# Mutating a nanobody against an Hsp20/alpha crystallin family protein

The target is an Hsp20/alpha crystallin family protein from a Chloroflexota bacterium.

Target sequence: MQILIWRRSQLPRGSFEEEHVGLDVAWEPDMDVFELPDEFLLMLCLPGVRAEALEMALVGRTLVVSGERNLSIPEGAVAHLIESNTGRFERRIRLPANVDAGSLRTEMVDGQLNVNLRKQSPARTVRVSVQAGS

Starting nanobody, numbered sequentially rather than by an antibody scheme: QVQLVETGGGLVQAGGSLRLSCAASGNDFRKYDMGWYRQAPGKQRELVAAIGRDGWIIYADSVQGRFTISRDNAKNAVYLQMNSLTPEDTAVYFCNAQAYSVARGTTLQNYWGQGTQVTVSS

The two are predicted to dock like this:
Amino acid sequence: MQILIWRRSQLPRGSFEEEHVGLDVAWEPDMDVFELPDEFLLMLCLPGVRAEALEMALVGRTLVVSGERNLSIPEGAVAHLIESNTGRFERRIRLPANVDAGSLRTEMVDGQLNVNLRKQSPARTVRVSVQAGS
Amino acid sequence: QVQLVETGGGLVQAGGSLRLSCAASGNDFRKYDMGWYRQAPGKQRELVAAIGRDGWIIYADSVQGRFTISRDNAKNAVYLQMNSLTPEDTAVYFCNAQAYSVARGTTLQNYWGQGTQVTVSS
Repeated sequence: MQILIWRRSQLPRGSFEEEHVGLDVAWEPDMDVFELPDEFLLMLCLPGVRAEALEMALVGRTLVVSGERNLSIPEGAVAHLIESNTGRFERRIRLPANVDAGSLRTEMVDGQLNVNLRKQSPARTVRVSVQAGS
Repeated sequence: QVQLVETGGGLVQAGGSLRLSCAASGNDFRKYDMGWYRQAPGKQRELVAAIGRDGWIIYADSVQGRFTISRDNAKNAVYLQMNSLTPEDTAVYFCNAQAYSVARGTTLQNYWGQGTQVTVSS
């Protein structure tokens, strides 16, 4: 039986990503980015990661999300297939120039990290973020 | 509370090297992401390099390959090695410490040093 492992490339051919993540990074979380009229919403898939194990920084225009996800192996189990990523993770994304860095807000819901950032000079839109309980 | 003191600035000729140091005092150095920023006269302060508490490193495009940031948690210090300097690197360099807590939702702590002047002559 042949096992096919299919992965979507996250970087252009010839990327220097490996050199930038050579700080013991084992995997990069999937991320969706949405644009709304007055904000951006980033959604990072981080199942099994506790909010307390997450680190985030916004330096210059680069948002960095990092942490660690440990594999939980059931007692007495024999593994036949392990496709989940474990170990330290990191994701970097350069934000558009029109982002208001001081507006950064986050929420962890159902294994997904939601990151909200307002656009600079939003007109009259007032948004009240409601943080759901974890 | 964190206090940051930069040292190592000075005058250097183009093509030369300089090493900046940032000494942090106070508790909890290990909990902060550290960075170097610079501000030239008449310009906005800009990121030069940053190093996270868990080891990630980011450089501004203009310094990639010439500058190296590092940290020493045992000494509560952050360093910036600057090689192949040009006059465009002339600025006041500031050390920064930040922390953001995802678990608490949106706390951003920000501490700045007073800066050290770097002048690169042609």

Every structure here is modeled, and every statement about binding is a prediction from those models rather than a measurement.

## Y to Q at position 100

Problem: The starting nanobody is our template, the design each mutant must beat. What happens with Y to Q at position 100, in CDR3?

Solution: Predicted affinity is far lower, so the template stays. The tyrosine rests against target M56, L104 and T106 and hydrogen-bonds to that threonine. The mutant cannot be placed reliably, leaving it unclear whether losing the ring or introducing the polar amide is responsible.

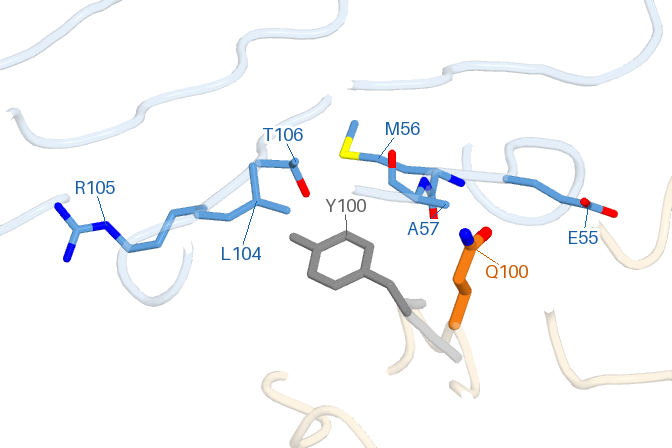
Y to Q at position 100, overlaid on the template's pose, with the old side chain gray, the new one orange and target residues including M56, L104 and T106 blue. Only one of the repeated predictions is pictured each time, with dashes for its possible hydrogen bonds; the description keeps to bonds found in a majority of the models.

## W to Y at position 56

Problem: Can CDR2 take a smaller aromatic, W to Y at position 56?

Solution: The mutation is computed to be strongly unfavorable and is dropped. Tryptophan covers target A57, V59 and V64, whereas the mutant finds no convincing binding mode. This hydrophobic patch may need the breadth of the indole ring.

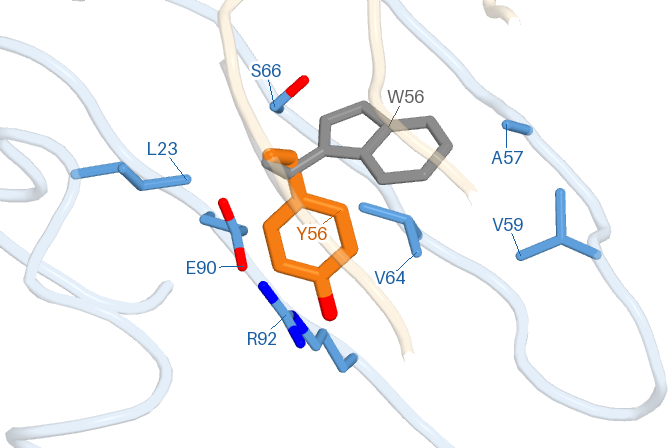
W to Y at position 56, overlaid on the template's pose near target A57, V59 and V64.

## D to Y at position 54

Problem: What follows from D to Y at position 54, also in CDR2?

Solution: Predicted affinity is higher, and this mutant becomes the template. Aspartate offers a hydrogen bond to target S66 and a salt bridge to target R88; tyrosine instead lies against target E55. That glutamate loses its salt bridge to binder R53 but gains contact with binder D33 and W56, including a hydrogen bond to the latter. A neutral ring probably suits this acidic neighbor better than another negative charge.

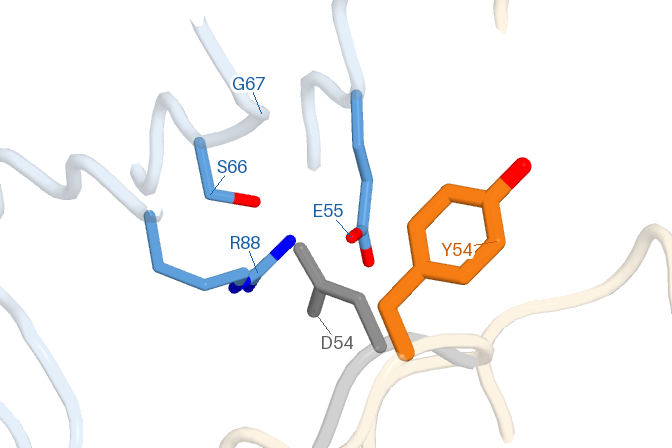
D to Y at position 54, beside target E55, S66 and R88.

## D to A at position 33 and S to N at position 101

Problem: How does D to A at position 33, in CDR1, fare with S to N at position 101, in CDR3?

Solution: The pair is computed to be favorable, and both mutations enter the template. Binder D33 presses on target E55 and A57, which alanine only grazes, while neither residue at 101 holds a steady contact. Binder R53 and Y54 gain hydrogen bonds to the target backbone at E52 and A53, respectively, although binder A103 leaves target A51 and E52. Relieving charge repulsion with E55 is a plausible cause, but neither mutation is tested alone.

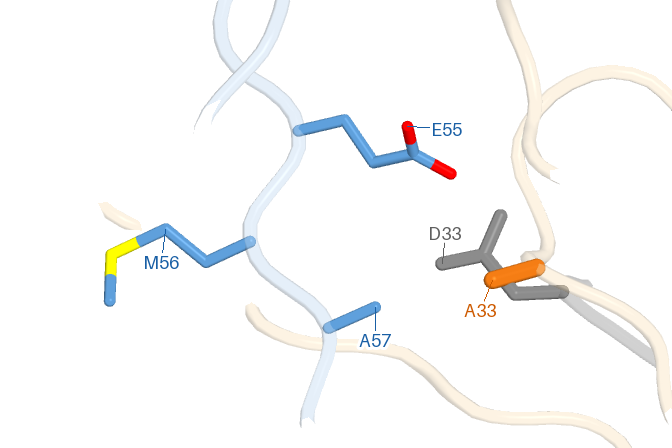
D to A at position 33, beside target E55, M56 and A57.

## W to L at position 56

Problem: What does an aliphatic side chain do in CDR2, with W to L at position 56?

Solution: Predicted affinity falls sharply, and tryptophan stays. In this template it hydrogen-bonds to target E55 and also touches target A57, V59, V64 and E90. The mutant has no dependable pose, suggesting that hydrophobicity alone cannot replace a broad ring bearing a hydrogen-bond donor.

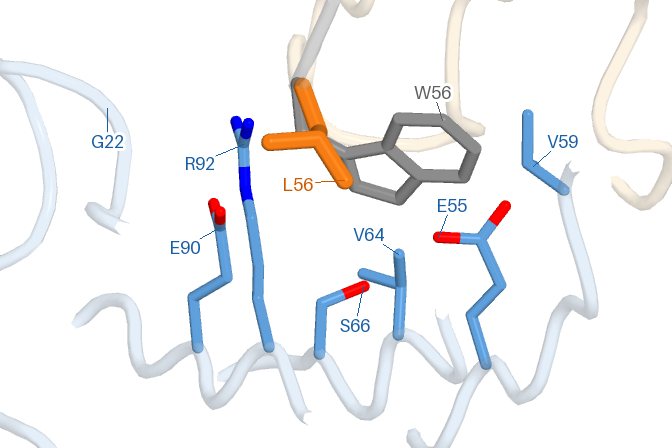
W to L at position 56, overlaid on the template's pose near target E55, V59 and V64.

## Y to G at position 100

Problem: Suppose a CDR3 side chain disappears altogether, through Y to G at position 100. What then?

Solution: Predicted affinity is about the same, and the template stands. Glycine merely brushes target M56, giving up tyrosine's contacts with target L104 and T106. Meanwhile, binder V102 reaches target L113, and binder R104 forms a salt bridge with target E107, which may compensate. The ring is therefore dispensable in this template; the glutamine mutant comes from an earlier one and is not directly comparable.

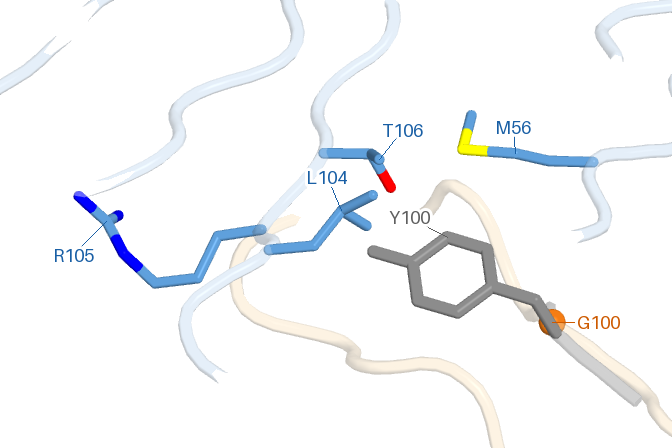
Y to G at position 100, beside target M56, L104 and T106.

## L to R at position 108

Problem: How does CDR3 respond to a positive charge, L to R at position 108?

Solution: The mutation is computed to be roughly neutral and is not kept. Leucine sits against target L58, which arginine hardly reaches. Binder Y100 shifts from target T106 toward target A57 and L58, while the binder's own T106 hydrogen-bonds to the backbone of target T106. Gains and losses seem to cancel.

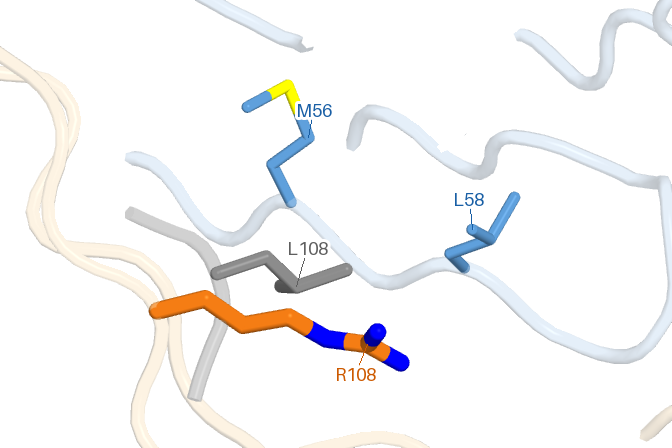
L to R at position 108, beside target M56 and L58.

## I to T at position 57

Problem: Does I to T at position 57, in CDR2, make a difference?

Solution: Predicted affinity barely moves, so isoleucine remains. Either residue hydrogen-bonds to target R92 through its backbone, which probably explains why the side chain matters little.

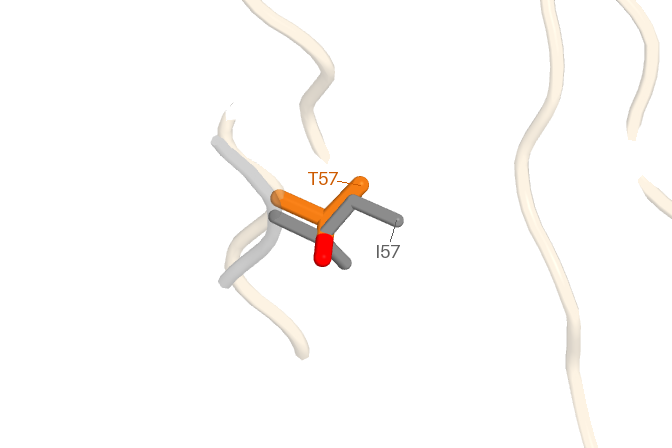
I to T at position 57, with no target residue near enough to draw.

## V to L at position 102

Problem: What comes of a longer CDR3 side chain, V to L at position 102?

Solution: Predicted affinity is essentially unchanged, and the template keeps valine. Leucine retains the contact with target L54 and adds target M56 and T106. Binder T106 also gains contacts, but binder Y100 loses its hydrogen bonds to target T106, and binder Q98 leaves target L58. The loop apparently trades some interactions for others.

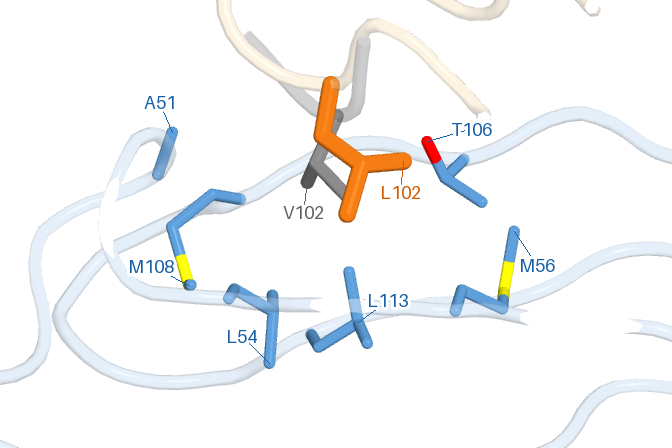
V to L at position 102, beside target L54, M56 and T106.

## R to Y at position 53 and L to D at position 108

Problem: What if R to Y at position 53, in CDR2, accompanies L to D at position 108, in CDR3?

Solution: The combination is computed to be unfavorable and is discarded. Tyrosine keeps the backbone hydrogen bond to target E55 but loses arginine's packing there and its bond to the target E52 backbone. Aspartate makes no lasting contact, and target L58 loses both binder L108 and Q98 as partners. Either mutation could be responsible.

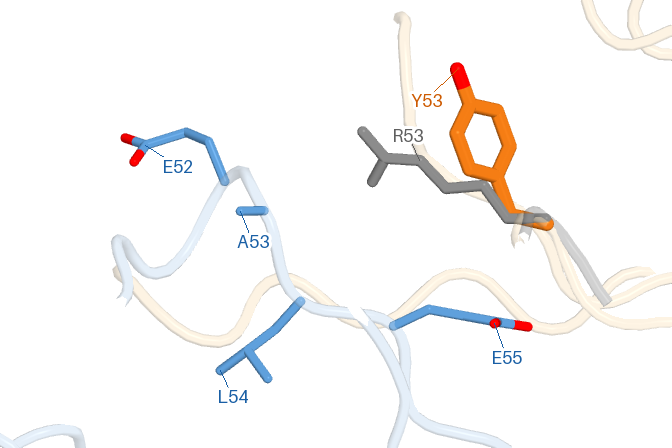
R to Y at position 53, beside target E52 and E55.

## Y to F at position 54 and I to L at position 58

Problem: Where do Y to F at position 54 and I to L at position 58, both in CDR2, leave the design?

Solution: They are computed to be about neutral together, and neither is adopted. Phenylalanine loses the hydrogen bond to the target A53 backbone but preserves most ring contacts, suggesting that the hydroxyl is optional. Leucine keeps target T62 while letting go of target V59.

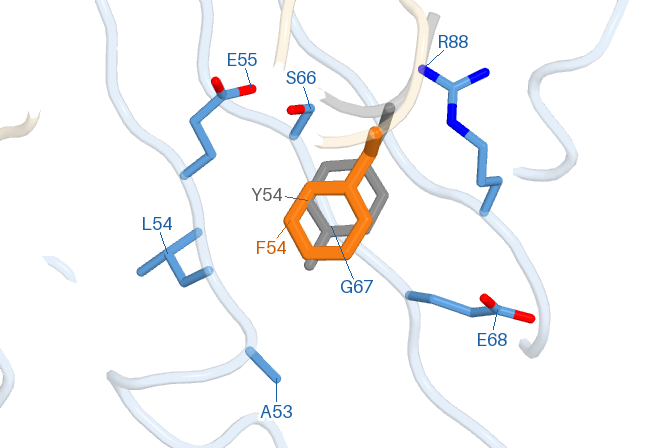
Y to F at position 54, beside target A53, E55, S66 and R88.

## L to I at position 108

Problem: What is the effect of moving a methyl branch in CDR3, L to I at position 108?

Solution: Predicted affinity is higher, making this mutant the template. Leucine touches target L58, whereas isoleucine settles on target M56 and A57. Binder L47 gains target G60, binder V102 gains target E107, and binder Y100 exchanges target L104 for L54. Branching nearer the backbone may fit this nonpolar stretch better, despite some lost contacts.

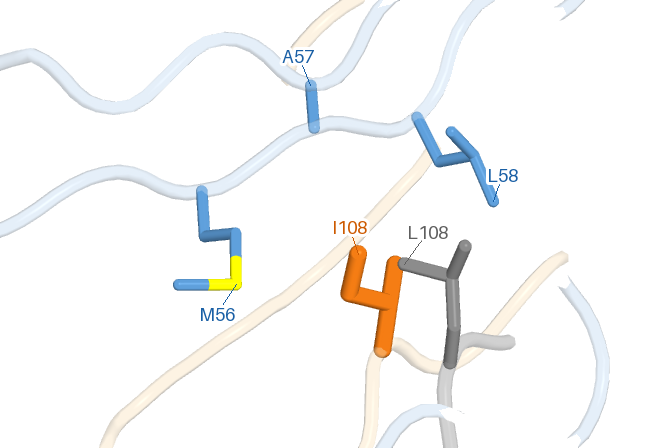
L to I at position 108, beside target M56, A57 and L58.

## I to N at position 58

Problem: How does a polar CDR2 mutation, I to N at position 58, compare?

Solution: It is computed to be unfavorable, so the template holds. Isoleucine nestles against target V59, T62 and R92; asparagine keeps V59 and hydrogen-bonds to R92 but loses T62. The new bond seemingly cannot repay the lost nonpolar packing, and the earlier leucine notably retains T62.

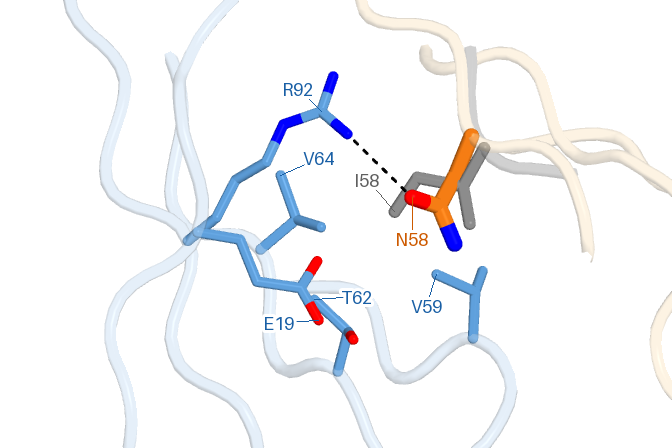
I to N at position 58, beside target V59, T62 and R92.

## A to G at position 33 and Y to H at position 100

Problem: What results from A to G at position 33, in CDR1, plus Y to H at position 100, in CDR3?

Solution: This mutant has lower predicted affinity and is set aside. Histidine preserves tyrosine's contacts with target M56 and T106 but not L54, while glycine no longer grazes target A57. Contacts with target G60, T62 and R88 also vanish elsewhere. The cost may be spread across the interface and cannot be assigned to either mutation.

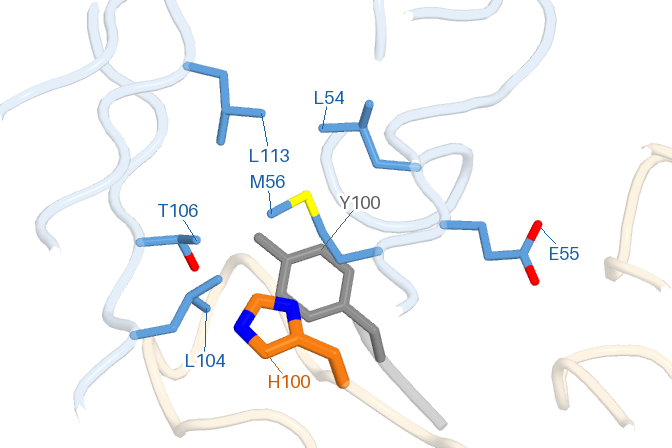
Y to H at position 100, beside target L54, M56 and T106.

## W to Q at position 56 and T to E at position 106

Problem: How about W to Q at position 56, in CDR2, with T to E at position 106, in CDR3?

Solution: Predicted affinity is much lower, and neither mutation survives. In the template, binder W56 hydrogen-bonds to target E55 and S66 while covering the hydrophobic patch, and binder T106 pairs backbone to backbone with target T106. No trustworthy pose emerges for the mutant. Losing tryptophan could suffice, judging by the single mutants, so glutamate's effect is unknown.

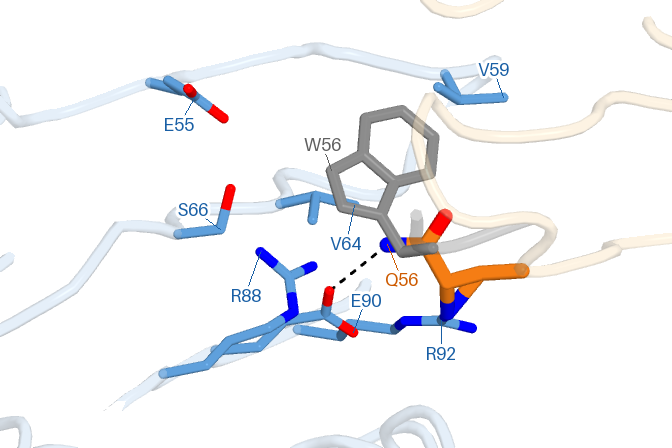
W to Q at position 56, overlaid on the template's pose near target E55, V64 and S66.

## A to E at position 33 and W to F at position 56

Problem: What would you expect from A to E at position 33, in CDR1, and W to F at position 56, in CDR2?

Solution: The pair is computed to be highly unfavorable, leaving the template unchanged. Its placement is uncertain, so we can only infer causes. Phenylalanine cannot supply tryptophan's side-chain hydrogen bonding, and glutamate may restore repulsion where alanine skims target E55.

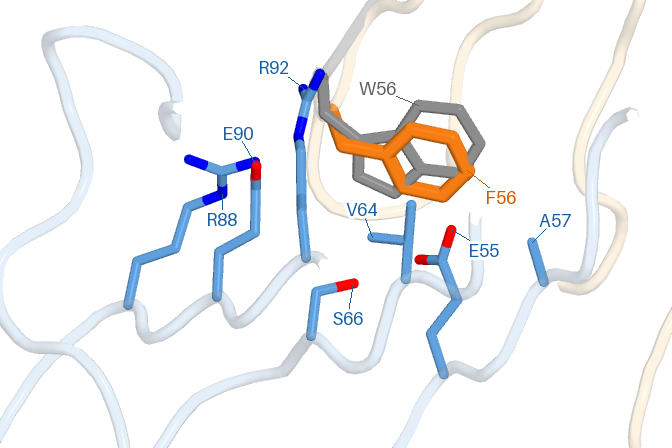
W to F at position 56, overlaid on the template's pose near target E55, A57 and V64.

## Y to H at position 54 and Y to L at position 100

Problem: How do Y to H at position 54, in CDR2, and Y to L at position 100, in CDR3, act together?

Solution: Predicted affinity drops steeply, so both tyrosines stay. Histidine keeps only target R88, losing A53, E55, S66 and G67; leucine keeps only target M56, losing L54 and T106. Glycine's earlier tolerance at binder position 100 points toward position 54, though this mutant cannot separate them.

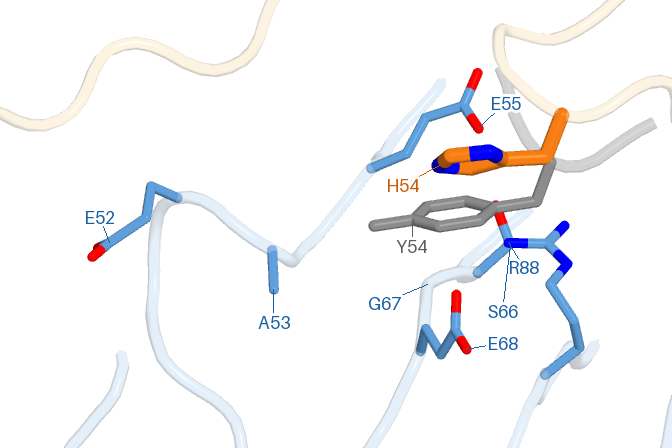
Y to H at position 54, beside target A53, E55, S66 and R88.

## The resulting design

The best design carries D to A at position 33, D to Y at position 54, S to N at position 101 and L to I at position 108. Its interface is confidently modeled, and its predicted affinity is far higher than the starting nanobody's.

Final sequence: QVQLVETGGGLVQAGGSLRLSCAASGNDFRKYAMGWYRQAPGKQRELVAAIGRYGWIIYADSVQGRFTISRDNAKNAVYLQMNSLTPEDTAVYFCNAQAYNVARGTTIQNYWGQGTQVTVSS

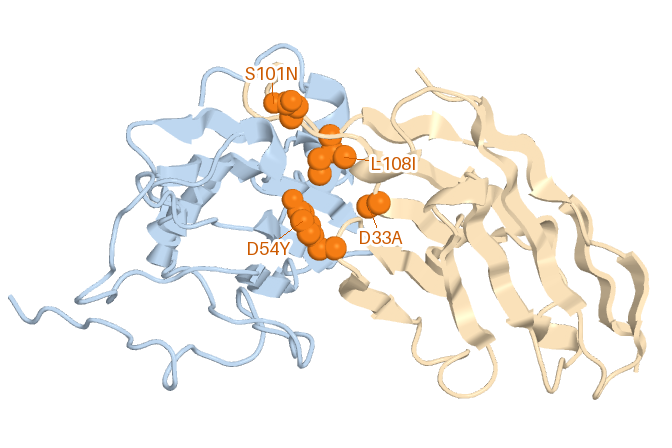
The whole final complex, with the target pale blue, the binder pale orange and the mutated side chains as orange spheres.

What does this target want? Above all, the predictions favor tryptophan at binder position 56, spanning target A57, V59 and V64 while hydrogen-bonding to E55 and S66. Around it on the binder, they favor a six-membered aromatic ring at 54, a branched hydrophobic residue at 58 and, on evidence from paired mutations only, alanine at 33 and arginine at 53.

In CDR3, they favor isoleucine at 108 against target M56 and A57. Binder Y100 and V102 extend the interface, although position 100 follows no simple size rule and extra bulk at 102 brings no predicted gain. The models argue against replacing binder W56, placing asparagine at 58 or glutamine at 100, and, more tentatively, putting acidic side chains near target E55.